The chemical problem at this site is how to bury a greasy surface that is not uniformly greasy. Exposed helices and loops offer leucine, isoleucine and phenylalanine side chains, which reward nonpolar contact, but histidines sit among them, and a polar group buried without a partner costs energy. The target is an SCP2 domain-containing protein from a Deltaproteobacteria bacterium, and the sequence shown may be one domain of it.

The binder is a nanobody, a single antibody domain that makes contact mainly through three variable loops, CDR1, CDR2 and CDR3. Nothing described here has been made or assayed: the structures and the binding effects alike are computed. Each variant is built on the running best, which is replaced only when a variant is predicted to bind better. Residues are numbered sequentially along each chain.

Target: MSEPGIKEVNSEPDSGTMLQGLKAHHNMFWDSVRDFHLEPLLKRVYSAPGKRKLILRWLKRDLRKRVLIRQMDFFSDPFLIEFRRDGWTAKVLDEGEMDGAEIELQCTHLGLISLSDSLVSFIFGLVRGEFKLPLVFKNLRDHYYAMRIFLGG

Starting binder: QVQLQESGGGLVQPGGSLRLSCAASGRTDNIDAWSWFRQAPGKEREFVAVAYVILGKTFYADSVQGRFTVSRDDAKNTVYLQMNSLKPEDTAVYYCAILVPEGGYLYYAYWGQGTQVTVSA

Backbone model:
Amino acid sequence: MSEPGIKEVNSEPDSGTMLQGLKAHHNMFWDSVRDFHLEPLLKRVYSAPGKRKLILRWLKRDLRKRVLIRQMDFFSDPFLIEFRRDGWTAKVLDEGEMDGAEIELQCTHLGLISLSDSLVSFIFGLVRGEFKLPLVFKNLRDHYYAMRIFLGG
Amino acid sequence: QVQLQESGGGLVQPGGSLRLSCAASGRTDNIDAWSWFRQAPGKEREFVAVAYVILGKTFYADSVQGRFTVSRDDAKNTVYLQMNSLKPEDTAVYYCAILVPEGGYLYYAYWGQGTQVTVSA
Repeated sequence: MSEPGIKEVNSEPDSGTMLQGLKAHHNMFWDSVRDFHLEPLLKRVYSAPGKRKLILRWLKRDLRKRVLIRQMDFFSDPFLIEFRRDGWTAKVLDEGEMDGAEIELQCTHLGLISLSDSLVSFIFGLVRGEFKLPLVFKNLRDHYYAMRIFLGG
Repeated sequence: QVQLQESGGGLVQPGGSLRLSCAASGRTDNIDAWSWFRQAPGKEREFVAVAYVILGKTFYADSVQGRFTVSRDDAKNTVYLQMNSLKPEDTAVYYCAILVPEGGYLYYAYWGQGTQVTVSA
């Protein structure tokens, strides 16, 4: 049951084994988001000298900065991106392991697959309810840097 | 309640082309995305391409960008993967899968049996 590959699931979860299978199937969606949407963006940002300098200024004395991505419209474990001076990590995270994220991006699945480096598109996503930033007023500096790094082309 | 059938695999020389098909039967009114995966011997399964139905966008893995194209025939409930400029590194079993919203989850619930693509001189 836990082998790679996907089993057909056609009933609602009603056991721990069933719930675990559904989570494994959903984590494959996160693999898709990571591979097609997030990692290409992260690679571009870390390879661009101007953006790399912004990451270093954002970090300042901190070892890391963390962005947590939560899906609003479906059950999922959250996705964590951790930024460091020498690179990033990006993985699905057990919710109990997470505290202290500087940025939380809540999004619909359509918002996730529509992510781009366009500020205008992101603002439309916020207006349409495809994205939410619940920590923006607590962590203005972090959101300012994230905007400079990932939006605006 | 959805059955997926891939076809079109085979043996081809480097630089050649193949067109894979994936036909869906059964209940197909809630498909969020059609996806192509591949798995080479000794490697993890990887995404190749995804075509989102409502969004209308298609995305490709970096390794196939510019060489592979996904298209859909909604009347036939069929998705295609046109593979051009094939390389030995494209050798794998190719799987079709659909992303569906069921039970509060969005996940790849239905998979085809796979079709072998071999690129060898």

The model does not place this starting binder reliably on the target, so its contacts are unknown.

### Variant 1: Y to G at position 52

Position 52 lies in CDR2, and what its tyrosine touches at the outset cannot be said. Effect on affinity, Y to G at position 52: predicted detrimental. The variant has no trustworthy placement either. Glycine removes the whole aromatic side chain, which may cost the loop a useful contact surface.

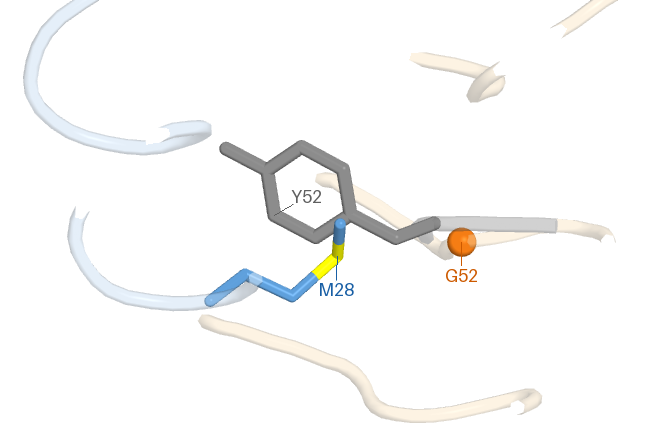
Y to G at position 52, with the old side chain in gray, the new residue in orange and the target's M28 in blue; the old binder is laid onto the new pose. The close-ups each come from a single predicted structure, whose polar contacts are dashed; the text follows the consensus of the predictions, so the two can differ.

### Variant 2: L to Y at position 106 and Y to R at position 108

Both mutations fall in CDR3, where the contacts of the old leucine and tyrosine are still undefined. Binding strength for this double variant seems lower than for the running best, as predicted. The new pose is equally uncertain, so the contacts do not explain the result. One possibility is that a bulkier residue and a positive charge suit a greasy surface poorly, but the two effects cannot be separated.

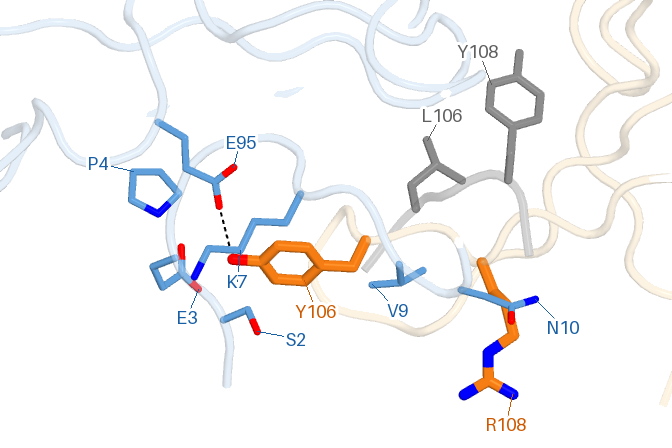
L to Y at position 106 and Y to R at position 108, near the target's N-terminal residues S2 to N10 and E95, with the old binder laid onto the new pose.

### Variant 3: G to N at position 56 and Y to I at position 107

Here CDR2 and CDR3 change together, again from residues with no dependable contacts. With both mutations in place, target binding is predicted to be enhanced, and the pair is carried forward. The binder now has a usable pose. I107 rests against the target's L22, H25 and H26, while N56 makes no lasting contact. Isoleucine's nonpolar side chain plausibly suits L22, though the pair was tested together and N56 may contribute.

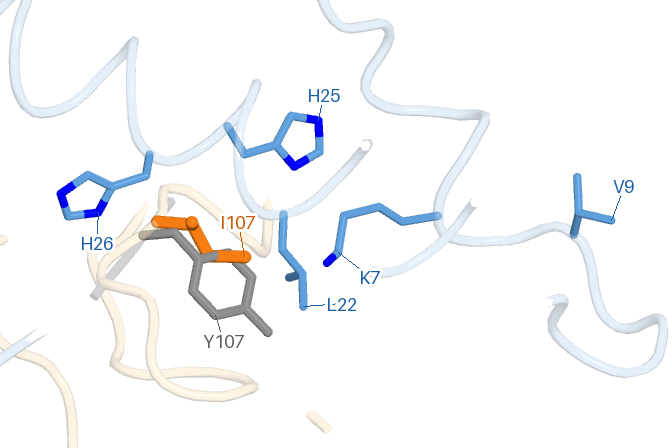
Y to I at position 107, beside the target's L22, H25 and H26.

### Variant 4: D to S at position 29

D29, in CDR1, has no lasting contact with the target. Re: D to S at position 29 on this binder, the prediction is that it binds the target about as the running best does, so the mutation is not adopted. S29 also stays clear of the target. Removing a negative charge probably matters little where nothing is near enough to feel it.

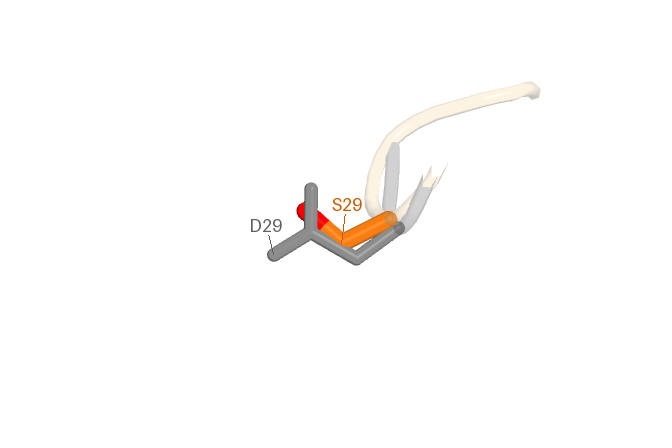
D to S at position 29, where no target residue is close enough to be drawn; the old binder is laid onto the new pose.

### Variant 5: D to S at position 29 and I to Y at position 107

The serine returns, now joined by a tyrosine in place of the I107 that covers the target's L22, H25 and H26. Incorporating both mutations is predicted to reduce affinity. The pose shifts: Y107 keeps L22 and H25 but loses H26, the binder's Y105 gains the target's L19, and the binder's F47 leaves the target's D31. Since the serine alone is close to neutral, the tyrosine is the likelier cause, perhaps because its larger, more polar side chain fits less well.

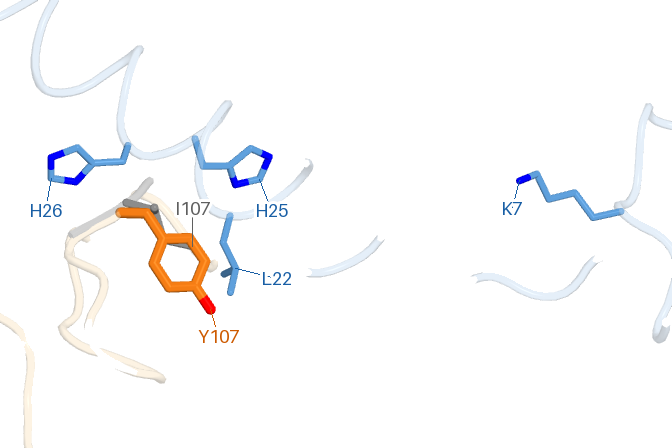
I to Y at position 107, beside the target's L22, H25 and H26.

### Variant 6: F to I at position 59 and L to D at position 106

F59, in CDR2, lies against the target's F36 and H37. L106, in CDR3, covers the target's F29, F74 and H109, and its backbone hydrogen-bonds to H26. Following these two mutations, the binder–target complex shows badly impaired binding in the prediction. No reliable pose remains. A negative charge among phenylalanines is a plausible cause, but the lost aromatic ring at 59 may share the blame.

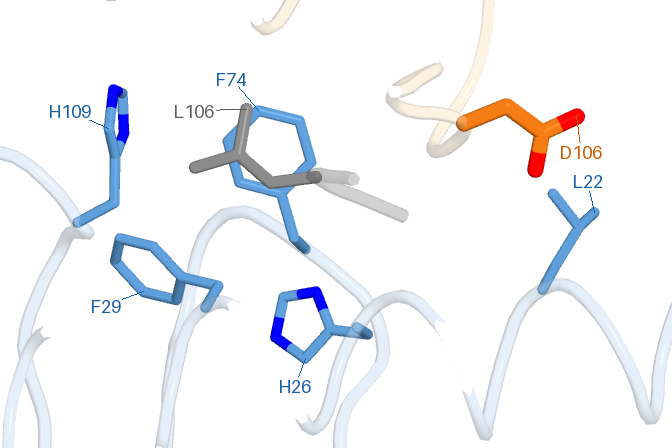
L to D at position 106, near the target's H26, F29, F74 and H109, with the variant laid onto the earlier design's pose.

### Variant 7: L to N at position 106

This variant changes L106 alone, with the same contacts at stake: the target's F29, F74 and H109, and the backbone hydrogen bond to H26. Effect on affinity, L to N at position 106: predicted strongly detrimental. The pose is lost. Asparagine is close to leucine in size, so its polarity is the likely problem beside two phenylalanines.

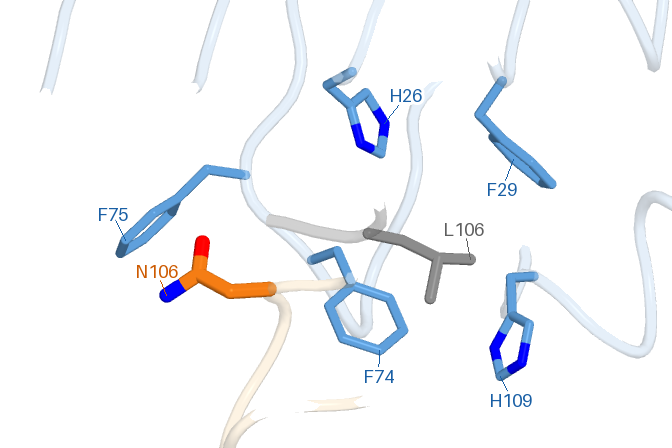
L to N at position 106, near the target's H26, F29, F74 and H109, with the variant laid onto the earlier design's pose.

### Variant 8: L to R at position 55 and G to S at position 104

L55, in CDR2, sits on the target's L110 and I113. G104, in CDR3, shares a backbone-to-backbone hydrogen bond with the target's F75. Binding strength for this variant seems far lower than for the running best, by prediction. The model no longer settles on a pose. Arginine's charge is a poor match for L110 and I113, yet the serine was introduced alongside it and cannot be cleared.

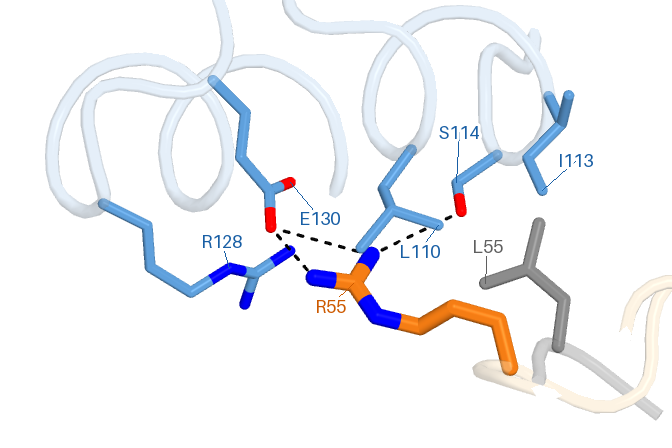
L to R at position 55, near the target's L110, I113, S114, R128 and E130.

### Variant 9: G to N at position 104 and L to S at position 106

Two neighboring CDR3 anchors change: G104, with its backbone bond to the target's F75, and L106, with its contacts to F29, F74, H109 and H26. With both mutations made, target binding is predicted to be greatly diminished. No dependable pose survives. Serine is small and polar where leucine filled nonpolar space, a plausible cause, though the share due to asparagine is unknown.

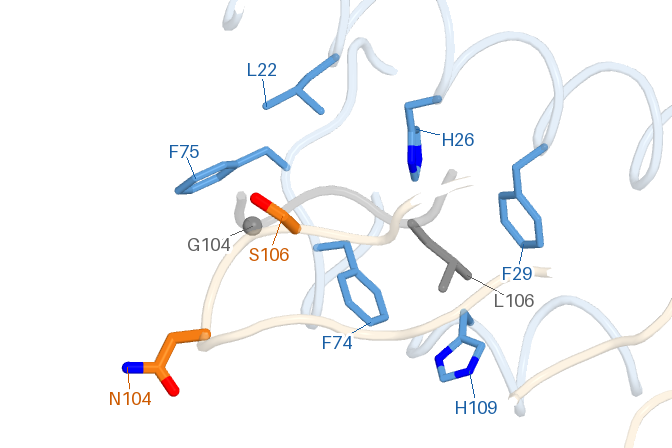
G to N at position 104 and L to S at position 106, near the target's H26, F29, F74, F75 and H109, with the variant laid onto the earlier design's pose.

### Variant 10: D to P at position 32

D32, in CDR1, hydrogen-bonds to the target's H109. Re: D to P at position 32 on this binder, it is predicted to hold the target much more loosely. The variant's contacts cannot be resolved. Proline's rigid ring may force CDR1 into a less suitable shape.

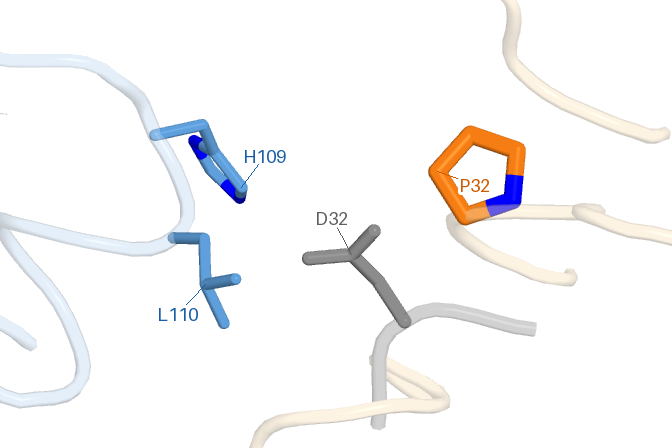
D to P at position 32, near the target's H109 and L110.

### Variant 11: Y to L at position 52 and F to W at position 59

Both mutations are in CDR2. Y52 now rests on the target's I113, and F59 on F36 and H37. Incorporating the pair is predicted to reduce affinity sharply. The pose is no longer defined. Leucine gives up an aromatic ring and tryptophan may be too large for the space phenylalanine fills, but which matters more is open.

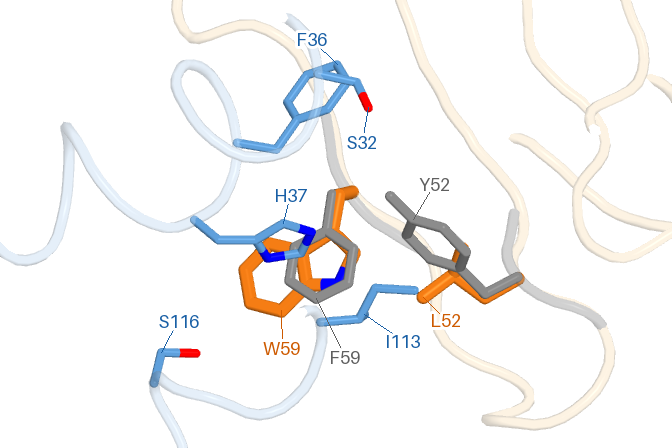
Y to L at position 52 and F to W at position 59, near the target's F36, H37 and I113, with the variant laid onto the earlier design's pose.

### Variant 12: G to I at position 103

G103, in CDR3, only grazes the target's F75. Following this mutation, the binder–target complex shows severely impaired binding in the prediction. Its pose is lost too. So slight a contact cannot account for so large an effect; the bulk of isoleucine, where glycine has no side chain, may disturb the loop.

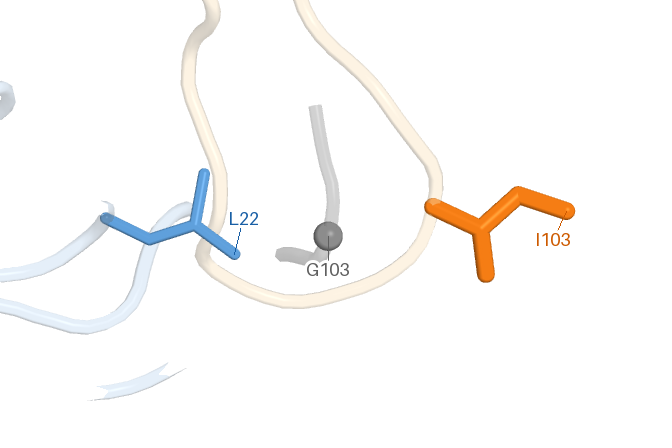
G to I at position 103, near the target's L22, with the variant laid onto the earlier design's pose.

### Variant 13: D to Y at position 32

The aspartate that hydrogen-bonds to the target's H109 is replaced again, this time by an aromatic residue. Effect on affinity, D to Y at position 32: predicted strongly beneficial, and the mutation is carried forward. The pose shifts. Y32 covers the target's F74 and L110, while the binder's Y52 gains a hydrogen bond to H109 and contacts with H109 and L110; F47 again loses D31. An aromatic ring probably suits this nonpolar patch better than a charge.

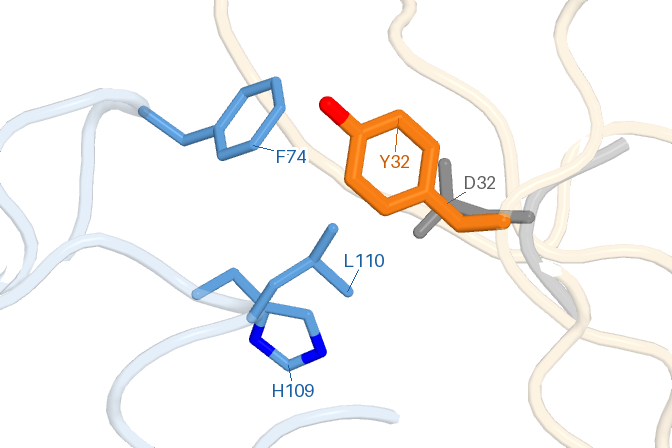
D to Y at position 32, near the target's F74, H109 and L110.

### Variant 14: V to W at position 53 and Y to S at position 105

V53, in CDR2, has no lasting contact, whereas Y105, in CDR3, lies against the target's L22, H26 and F75. Binding strength for this variant seems far lower than for the running best, again a prediction. No clear pose is found. Serine is too small to replace tyrosine's contacts, which may explain the loss, although the bulky tryptophan could also interfere.

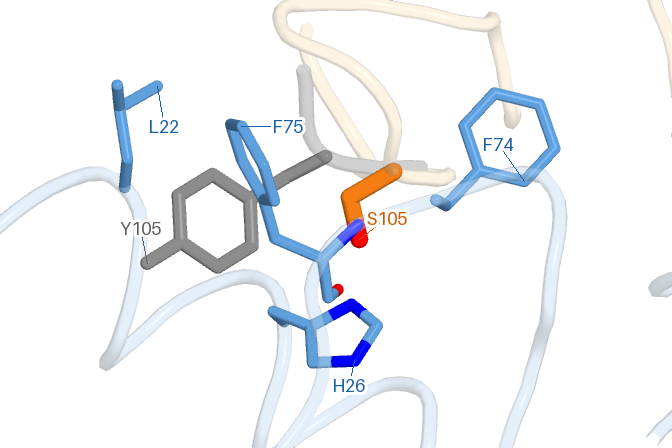
Y to S at position 105, near the target's L22, H26, F74 and F75, with the variant laid onto the earlier design's pose.

### Variant 15: L to I at position 99 and Y to W at position 105

Both mutations are in CDR3: L99 touches the target's F29, and Y105 touches L22, H26 and F75. With the two combined, target binding is predicted to be greatly diminished. The new contacts are undetermined. Tryptophan keeps the aromatic character but is larger, so a tight fit may be upset; the isoleucine's part is unknown.

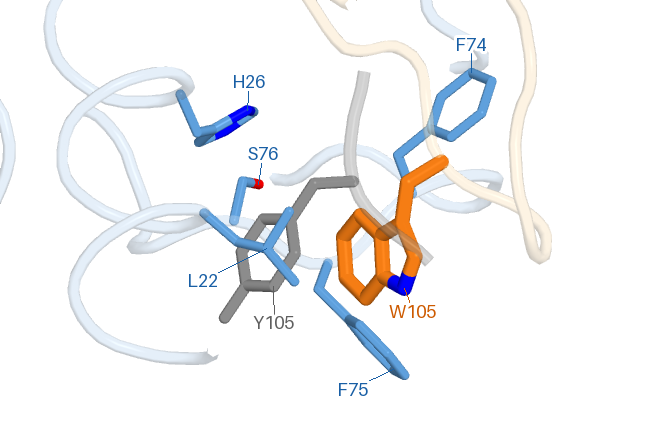
Y to W at position 105, near the target's L22, H26, F74, F75 and S76, with the variant laid onto the earlier design's pose.

### Variant 16: Y to M at position 52 and L to P at position 99

Y52 now hydrogen-bonds to the target's H109 and covers H109, L110 and I113; L99 touches F29. Re: these mutations on this binder, it is predicted to bind the target far more loosely. The pose disappears. Methionine is nonpolar but lacks tyrosine's ring and hydroxyl, a likely handicap, while proline may independently stiffen CDR3.

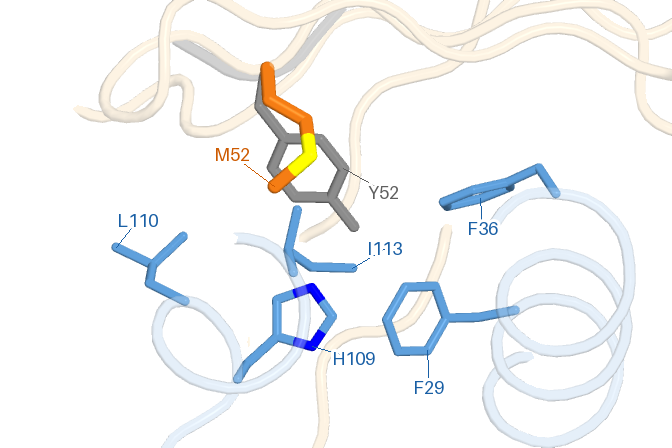
Y to M at position 52, near the target's F29, F36, H109, L110 and I113, with the variant laid onto the earlier design's pose.

### Variant 17: P to L at position 101 and I to Y at position 107

P101 touches the target's F74, and I107 touches H25 and H26. Incorporating both CDR3 mutations is predicted to reduce affinity greatly. No reliable contacts remain. Tyrosine's extra size and polarity at 107 may again be unfavorable, but leucine at 101 could be equally responsible.

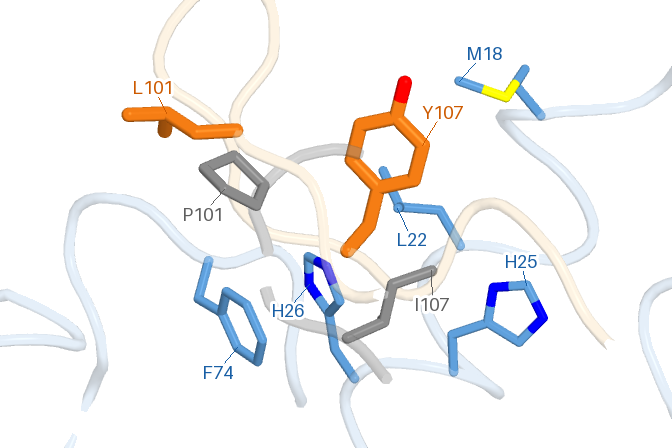
P to L at position 101 and I to Y at position 107, near the target's L22, H25, H26 and F74.

### Variant 18: F to Y at position 59 and Y to F at position 108

F59 lies against the target's F36, H37 and I113, and Y108 against F29. Following this exchange, the binder–target complex shows severely impaired binding in the prediction. The pose is lost. One hydroxyl is added and another removed; placing the new one beside F36 and I113 may be costly, but the contacts do not show which change matters.

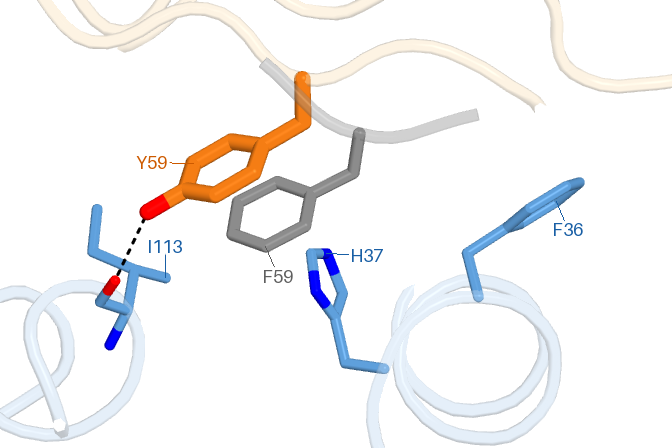
F to Y at position 59, near the target's F36, H37 and I113.

### The overall best and what the target wants

The overall best is variant 13, which carries N56, I107 and Y32. It is predicted to bind far better than the starting binder, through an interface modelled with moderate confidence.

Final binder: QVQLQESGGGLVQPGGSLRLSCAASGRTDNIYAWSWFRQAPGKEREFVAVAYVILNKTFYADSVQGRFTVSRDDAKNTVYLQMNSLKPEDTAVYYCAILVPEGGYLIYAYWGQGTQVTVSA

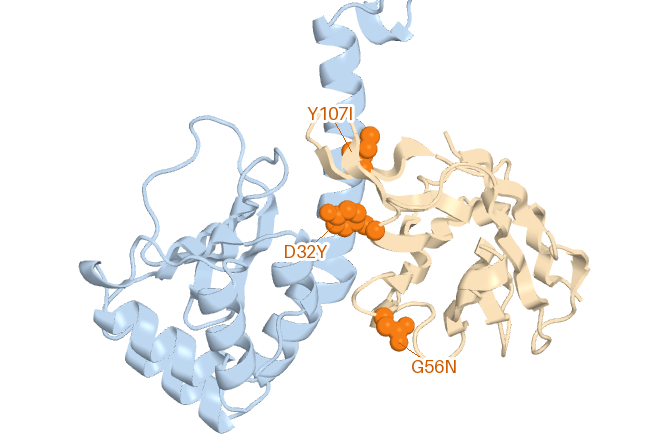
The whole final complex, with the target in pale blue, the binder in pale orange, and the side chains that differ from the start as orange spheres.

The predictions favor a nonpolar CDR3 core. L106 is its clearest anchor, since asparagine alone is enough for a large predicted loss; aspartate, serine and tyrosine also fare badly there, though always with a second mutation. Isoleucine is favored over tyrosine at 107, next to the target's H25 and H26.

Aromatic residues suit the surrounding positions. Tyrosine at 32 does much better than aspartate or proline, covering the target's F74 and L110. Tyrosine at 52 pairs with H109, and glycine, leucine and methionine all do worse. F59 resists isoleucine, tryptophan and tyrosine, and Y105 resists serine and tryptophan, but every test at these two positions included another change.

Glycine appears important at 103, where isoleucine alone is costly, and perhaps at 104, whose backbone bonds to F75. Leucine at 55 and 99, proline at 101 and tyrosine at 108 are best kept, with the same caution about paired tests. The modelled salt bridge between the binder's D62 and the target's K43 is untested. Position 29 seems free to vary, at least to serine. What to avoid, above all, is polarity at 106, bulk at 103 and a rigid proline at 32.